The starting design is an 83-residue minibinder that lays a helix, two strands and a loop against its target, a histidine phosphatase family protein from the Bacteroidota/Chlorobiota group.

Target sequence: MKTLYVVRHAKSAWDDLRLTDKERTLNERGRHDAPMMAKYVAKHHPHPHVLISSTATRAWSTAEEFIDAFDLSKNHVIRTDAIYEAPLTSLLGVVTTIDDEFDKAMLVGHNPGVTELIRYLSGDSFTHMPTCGVVLLTFSHATSWQEIGKGTGSIKAFLYPKMLV

Starting binder sequence: GKPDILRKHLEALKRIYGVSPDDNANVPYDLSYRYDKANGVVTVSFEFDLFADAKPTDEQRAASEAVVAQMARDLEEYFRRNQ

Predicted starting complex, target first:
């Protein structure tokens, strides 16, 4: 069985217009939401053993909170441009190439791609991933990440900041 | 420059949604852009916050779509000139 957490980065800032989009940081709400969500998931749900993040600052800052909450080894953390504002096909390429030694993984990315990924993998009519949202997908029949595809997964949990206030 | 282009469009979005020009933290939307240097294309992503206190009107939605489209064009021109 394979397990994938899909995370959308927390809310971002526009307070320094000289930054590139990739360099934009979390805003005050995002800096609140990211550690809150990371602690909640770490307390209540199975820990991933590998995390793959977009290289965008807002995604990496979100991922760092989950890395800390799960106490993940730096050797099990991957940063890749393949997730940065990526379409569905690129996200599938990332997920299907996860090392099979890991049965639980987390991906930190961007909309609309992460919403489309969840919909594609689950076959669910999932409509929208909010900022700092977390979806837990399980693939009961997959023994390799290469076996995951359209409708092969099930949504086991959908978590977001406003449900925890 | 790029900061001036961004400020223009961010201020237009704030006016559409009744947000103070000085407030960058409390906007009811998420906005990002990506520059594809190989193709010379800027994509602007705009999403209204689903959990905001008020939903956008059709007029606000149409106006913000127009701002987003113009923002993409202005950024494409900026990047073309500064390659």
């Amino acid at each position: 069985m394979k397990t994938l957490y899909v995370v959308r980065h927390a809310k971002s800032a526009w307070d320094d217009l000289r930054l590139t989009d990739k360099e934009r940081t979390l805003n005050e709400r995002g800096r609140h939401d990211a550690p809150m969500m990371a602690k909640y998931v770490a307390k209540h749900h199975p820990h991933p053993h590998v995390l793959i993040s977009s290289t965008a600052t807002r995604a990496w800052s979100t991922a760092e909170e989950f890395i800390d909450a799960f106490d993940l080894s730096k050797n099990h953390v991957i940063r890749t441009d393949a997730i940065y504002e990526a379409p569905l096909t690129s996200l599938l390429g990332v997920v299907t190439t996860i090392d099979d030694e890991f049965d639980k993984a987390m991906l930190v990315g961007h909309n609309p791609g992460v919403t489309e990924l969840i919909r594609y993998l689950s076959g669910d009519s999932f409509t929208h991933m909010p900022t700092c949202g977390v979806v837990l997908l399980t693939f009961s029949h997959a023994t390799s990440w290469q076996e995951i595809g359209k409708g092969t997964g099930s949504i086991k949990a959908f978590l977001y900041p406003k449900m925890l206030v | 420059g790029k900061p001036d282009i961004l400020r223009k469009h961010l201020e237009a979005l704030k006016r559409i949604y009744g947000v103070s020009p000085d407030d960058n933290a409390n906007v009811p939307y998420d906005l990002s852009y990506r520059y594809d240097k190989a193709n010379g294309v800027v994509t602007v992503s705009f999403e209204f916050d689903l959990f905001a206190d008020a939903k956008p009107t059709d007029e606000q939605r149409a106006a913000s779509e127009a701002v987003v489209a113009q923002m993409a064009r202005d950024l494409e021109e900026y990047f073309r000139r500064n390659q």

Every structure and binding outcome here is computed rather than measured.

The binder's first helix rests on the target's W14, L17 and R18. Its first strand makes backbone hydrogen bonds through Y29, L31 and Y33, with L31 and Y33 also leaning on target W14. Acidic side chains meet a basic patch: binder D30 forms salt bridges with target R8 and K11, and binder E47 pairs with R8 too. In the binder's loop, L50 and F51 cover the target's H128, P130, Y160 and K162.

Round 1 combines L10H and E47R. As far as binding the target goes, the pair is predicted to be severely detrimental. Originally, binder L10 sits against target W14 and L17, while E47 engages target R8, N111 and H128. The variant cannot be placed reliably, so its contacts are unknown. Putting a positive charge beside R8 is a plausible problem, but this round cannot separate the substitutions.

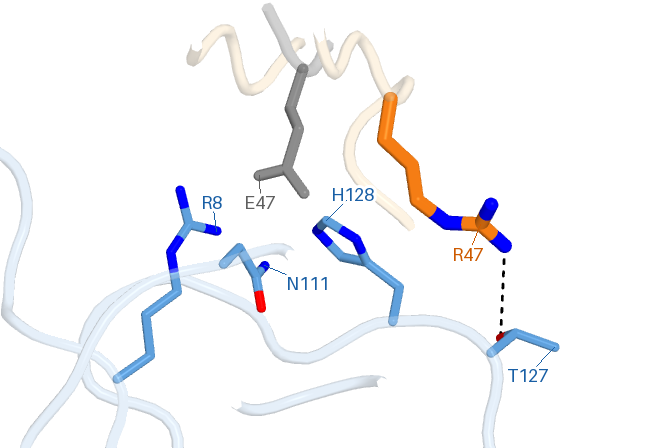
E47R near target R8, N111 and H128, with the old side chain in gray, the new one in orange and target residues in blue. These views use one predicted model apiece and draw its polar contacts as dashes; only those that persist from model to model count as bonds in the text.

In round 2, the starting binder is altered by L10Y alone, and its predicted grip loosens. Tyrosine keeps leucine's contact with target W14 but gives up L17. Binder K2 also loses its hydrogen bonds to the target backbone, although D49 gains a salt bridge to target K11. The larger ring may nudge the helix out of position.

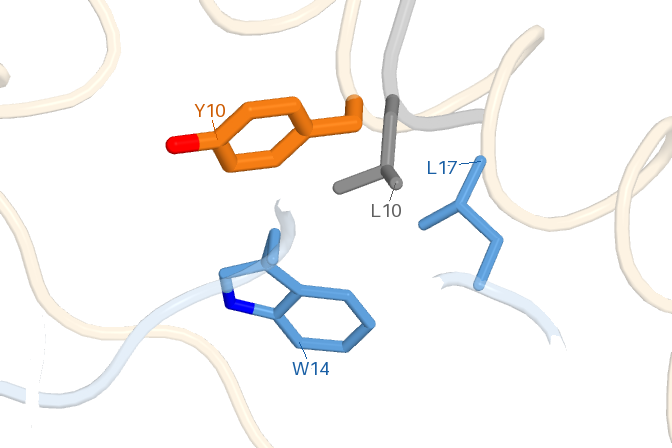
L10Y beside target W14 and L17.

Round 3 brings Y29K and L50N, and this binder is expected to fall far short of the running best, still the starting design. Beforehand, the backbone of binder Y29 hydrogen-bonds to target K11, and L50 lies against target H128. No dependable arrangement emerges afterward. A lysine near K11 could be repelled, but there are no contacts to confirm that.

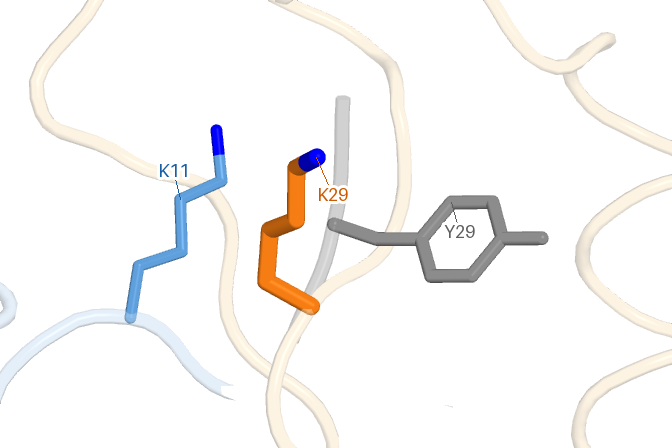
Y29K beside target K11.

Given L31R in round 4, the binder is predicted to bind much worse. Leucine here nestles against target W14 while its backbone hydrogen-bonds to target R24. The variant's placement is uncertain, but a long, charged side chain probably makes a poor replacement for a compact hydrophobic one, especially with a target arginine nearby.

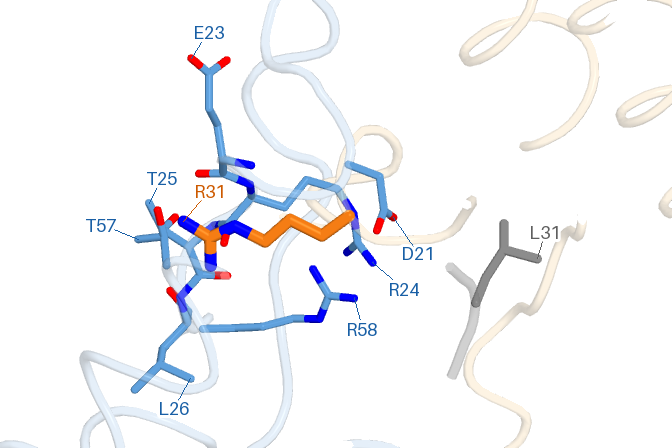
L31R laid onto the earlier design's pose, near target D21, E23, R24 and R58.

Round 5 takes E47R by itself, and in its presence modelled binding appears greatly diminished. Glutamate's salt bridge to target R8 and hydrogen bond to N111 disappear. Arginine instead hydrogen-bonds to target H128 and the backbone of T127, which apparently does not compensate. This charge reversal could be enough to account for round 1.

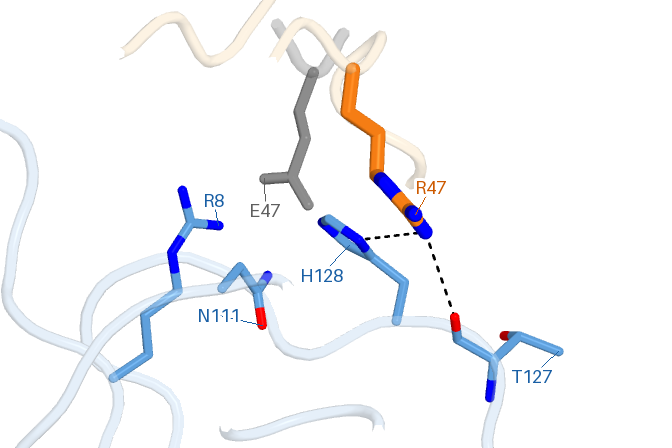
E47R among target R8, N111, T127 and H128.

In round 6, the predicted affinity of the P3M, R7E and R34I variant is roughly maintained. Methionine covers target L17 and R18 as proline does, while glutamate at position 7 only grazes L17. Isoleucine keeps contact with target E85 but lets go of Y84. These positions seem tolerant, unless opposing effects cancel, and the starting design stays in place.

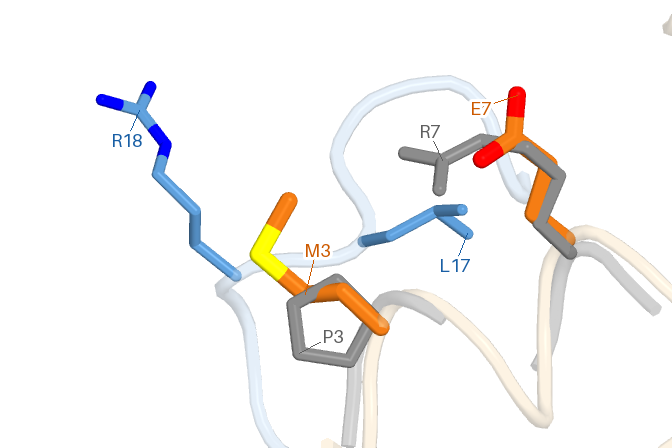
P3M and R7E beside target L17 and R18.

Round 7 pairs K2R with S45N, a combination predicted to benefit binding. Binder K2 hydrogen-bonds to the backbone of target L17 and L19, whereas arginine reaches that of R18. Binder S45 merely brushes target N111, but the longer asparagine hydrogen-bonds to target E85. That added link is an appealing explanation, though neither substitution is tested alone. Both carry forward in the new running best.

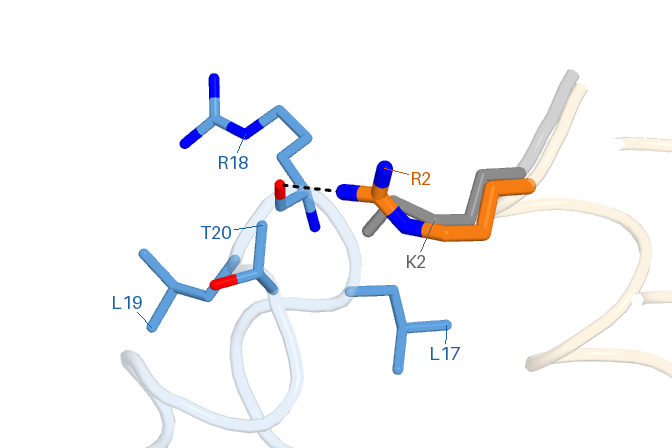
K2R alongside target L17, R18, L19 and T20.

Round 8 alters the binder with L10W, S32Y and A52T, and its computed grip loosens sharply. Tryptophan still meets target W14, and position 52 stays peripheral. Tyrosine at 32 trades serine's hydrogen bond to target E85 for contacts with N111 and P112. On either side, binder L31 and Y33 lose backbone hydrogen bonds to the target, suggesting that added bulk unseats the strand.

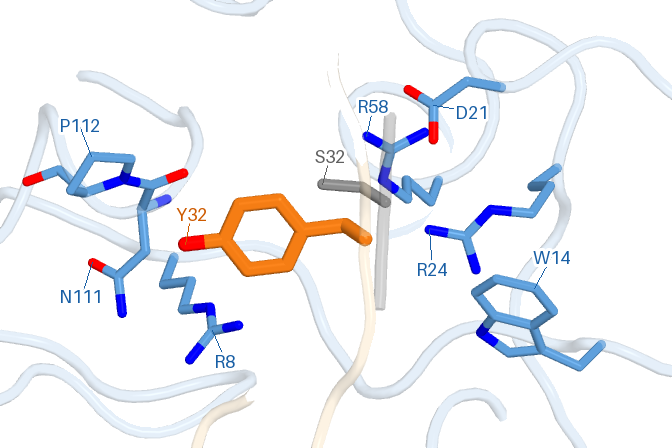
S32Y with target W14, D21, R24, N111 and P112.

The round 9 binder, with R2L, L10I and F51D, about matches the running best in predicted binding. Leucine drops arginine's hydrogen bond to target R18, and isoleucine stays on target W14. Aspartate abandons phenylalanine's packing against target P130 and Y160 but forms a salt bridge with target R29. Polar gains may offset the losses, and none of these substitutions is kept.

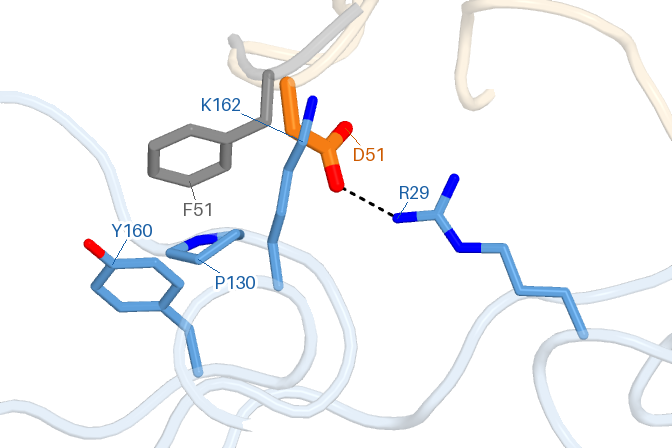
F51D near target R29, P130, Y160 and K162.

If the binder is given E47A, as in round 10, it is expected to bind far worse. Alanine loses the links to target R8 and N111 and scarcely reaches H128. Since no positive charge is introduced this time, the result suggests that the acid's own interactions matter, beyond any repulsion that arginine might cause.

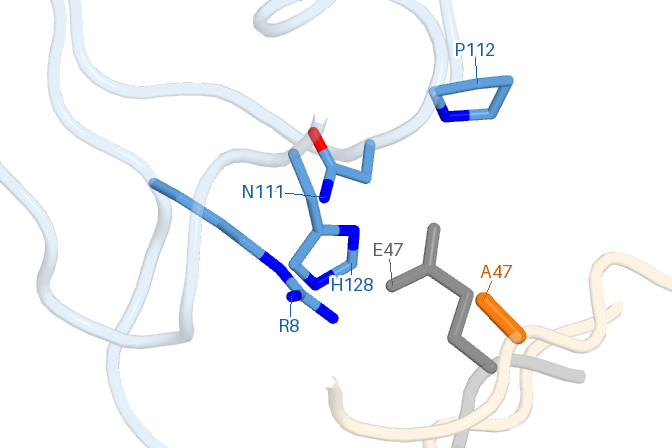
E47A among target R8, N111, P112 and H128.

With D30E in round 11, predicted binding appears enhanced. Aspartate bridges target R8 and K11. Glutamate, one carbon longer, gives up the R8 bridge but keeps K11, hydrogen-bonds to target S12 and rests against T131. Binder D49 also picks up a salt bridge to K11. Extra reach with the same charge seems to suit this polar site, and E30 joins the running best.

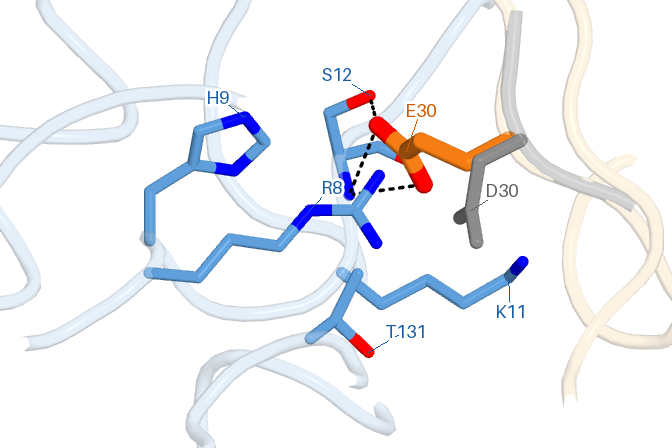
D30E with target R8, K11, S12 and T131.

Round 12 makes the L50P and F51Y variant, whose computed affinity decreases. Proline still touches target H128, and tyrosine retains most of phenylalanine's contacts. Next door, binder D49 exchanges its salt bridges with target K11 and R29 for one with K162. Proline's constrained backbone may reshape the loop, though its effect is not isolated.

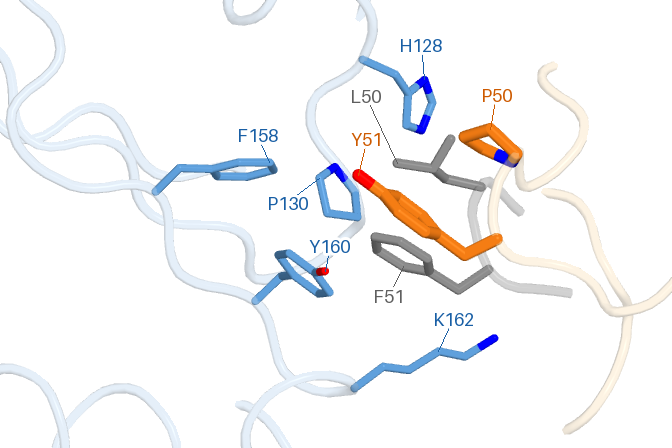
L50P and F51Y near target H128, P130, Y160 and K162.

In round 13, P3A and E30D together are predicted to be detrimental to binding. Alanine keeps proline's contact with target L17 but not R18. Aspartate recovers the salt bridge to target R8 while surrendering S12 and T131, and binder D49 parts from target K11. This reversal agrees with round 11, although P3A may contribute.

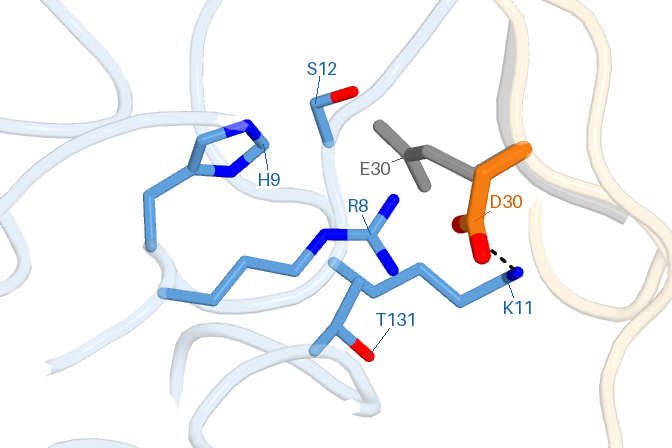
E30D with target R8, K11, S12 and T131.

The binder is altered by N24D and Y33R in round 14, and its modelled hold weakens. Position 24, previously marginal, gains hydrogen bonds to target W14 and N27. Arginine preserves tyrosine's packing and adds a salt bridge to target D21, but also sits close to the positive target R24. That repulsion, along with contacts lost between binder L6 and L31 and target W14, may outweigh the additions.

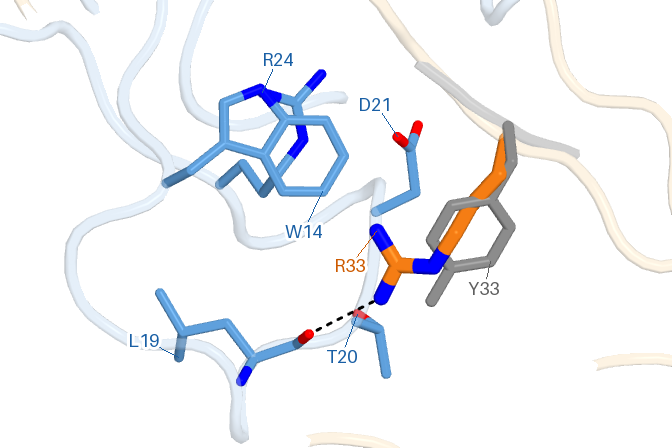
Y33R among target W14, L19, D21 and R24.

Round 15 introduces E47D, F48M and F51Y, and this binder is predicted to outbind the running best. The shorter acid retains the bonds to target R8 and N111 and adds a hydrogen bond to H128. Position 48, hardly in contact before, now bonds to H128 through its backbone. Tyrosine leaves phenylalanine's site around target P130 to hydrogen-bond with target D33 and T131.

A richer polar network may explain the gain, but the credit belongs to the group, particularly as F51Y behaves differently in round 12. All three substitutions carry forward.

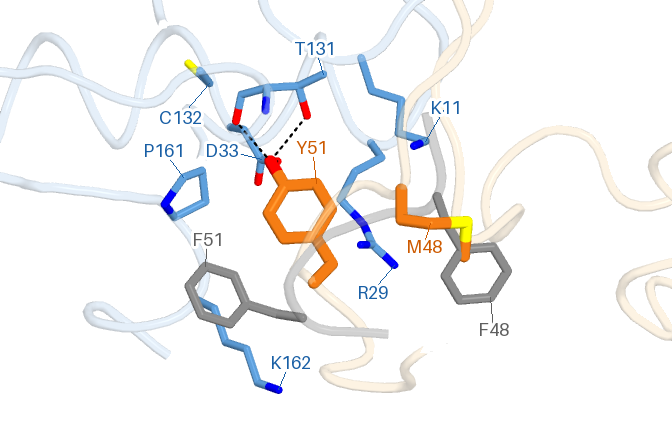
F51Y and F48M with target R29, D33, T131 and K162.

Given L50K in round 16, the binder is expected to bind about as well as before. Leucine lies against target H128, whereas lysine finds no lasting partner. That packing seems dispensable here, perhaps because binder D47 and M48 already hold the histidine. The running best keeps L50.

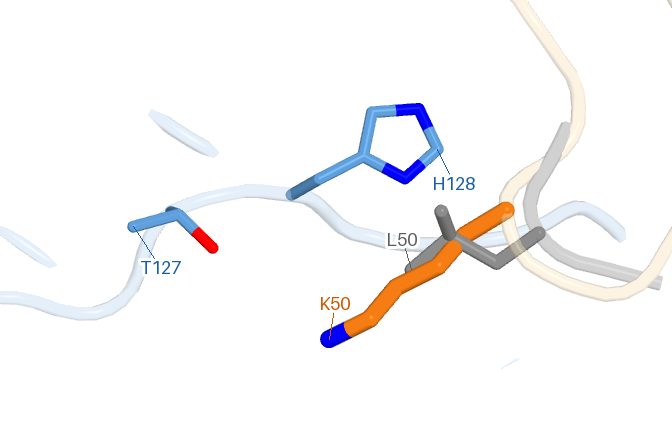
L50K beside target T127 and H128.

In the presence of round 17's L10V and D49W, computed binding appears strongly diminished. Valine maintains contact with target W14. Tryptophan, however, replaces aspartate's salt bridge to target K11 and hydrogen bonds to T131 with contacts at H128. Losing that polar anchor is the likelier cause, though valine cannot be cleared.

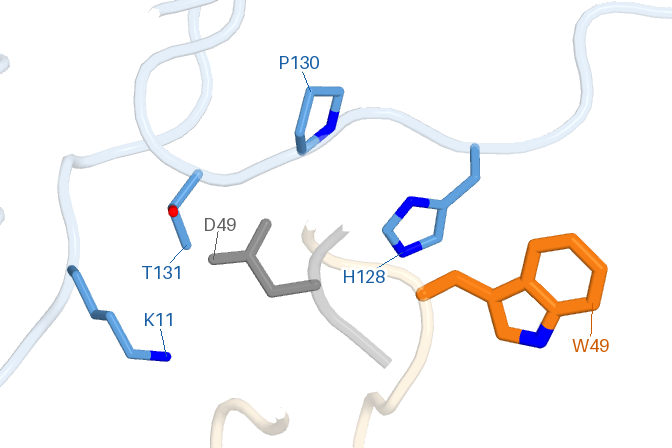
D49W near target K11, H128, P130 and T131.

For round 18's L10A, N26S and L50M variant, predicted affinity is about maintained. Alanine loses leucine's contact with target W14, serine drops a glancing touch on target R29, and methionine only skims target H128. The substitutions are not adopted, but tolerance of alanine at position 10 strengthens the suspicion that D49W drives the loss in round 17.

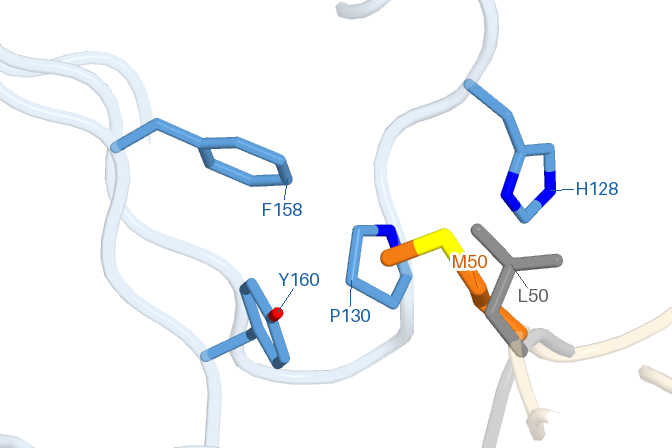
L50M near target H128, P130, F158 and Y160.

The best design overall is the one from round 15, carrying K2R, D30E, S45N, E47D, F48M and F51Y. It is predicted to bind far better than the starting design, and its interface is modelled with confidence.

Final binder sequence: GRPDILRKHLEALKRIYGVSPDDNANVPYELSYRYDKANGVVTVNFDMDLYADAKPTDEQRAASEAVVAQMARDLEEYFRRNQ

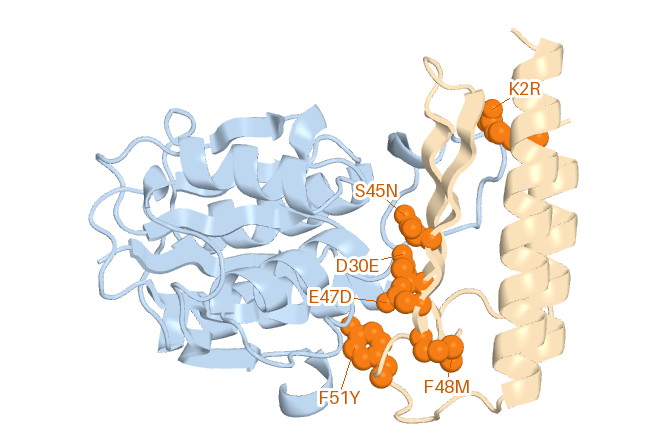
The final complex, with the target in pale blue, the binder in pale orange and side chains that differ from the start as orange spheres.

Above all, the predictions favor well-placed acids facing the target's R8 and K11. Binder position 47 wants a carboxylate that reaches target R8 and N111: glutamate and aspartate both serve, while alanine and arginine are very costly. At binder position 30, glutamate is preferred to aspartate, apparently for its reach to target S12 and T131. Binder D49 looks worth preserving, and the hydrogen-bonding side chains N45 and Y51 belong to favorable combinations, though their individual value is unresolved.

The predictions also favor keeping the first strand seated by target W14, D21 and R24, with hydrophobic leucine at binder position 31 and, on less direct evidence, small serine at 32 and tyrosine at 33. Binder positions 3, 7, 34 and 50 appear more forgiving, and position 10 can accept isoleucine or alanine in the combinations tried. The clearest things to avoid are removing the acid at 47, arginine at 31 and tyrosine at 10. The combined substitutions also argue for caution with bulky rings at 32 or 49, positive charge at 29 or 33, and proline at 50.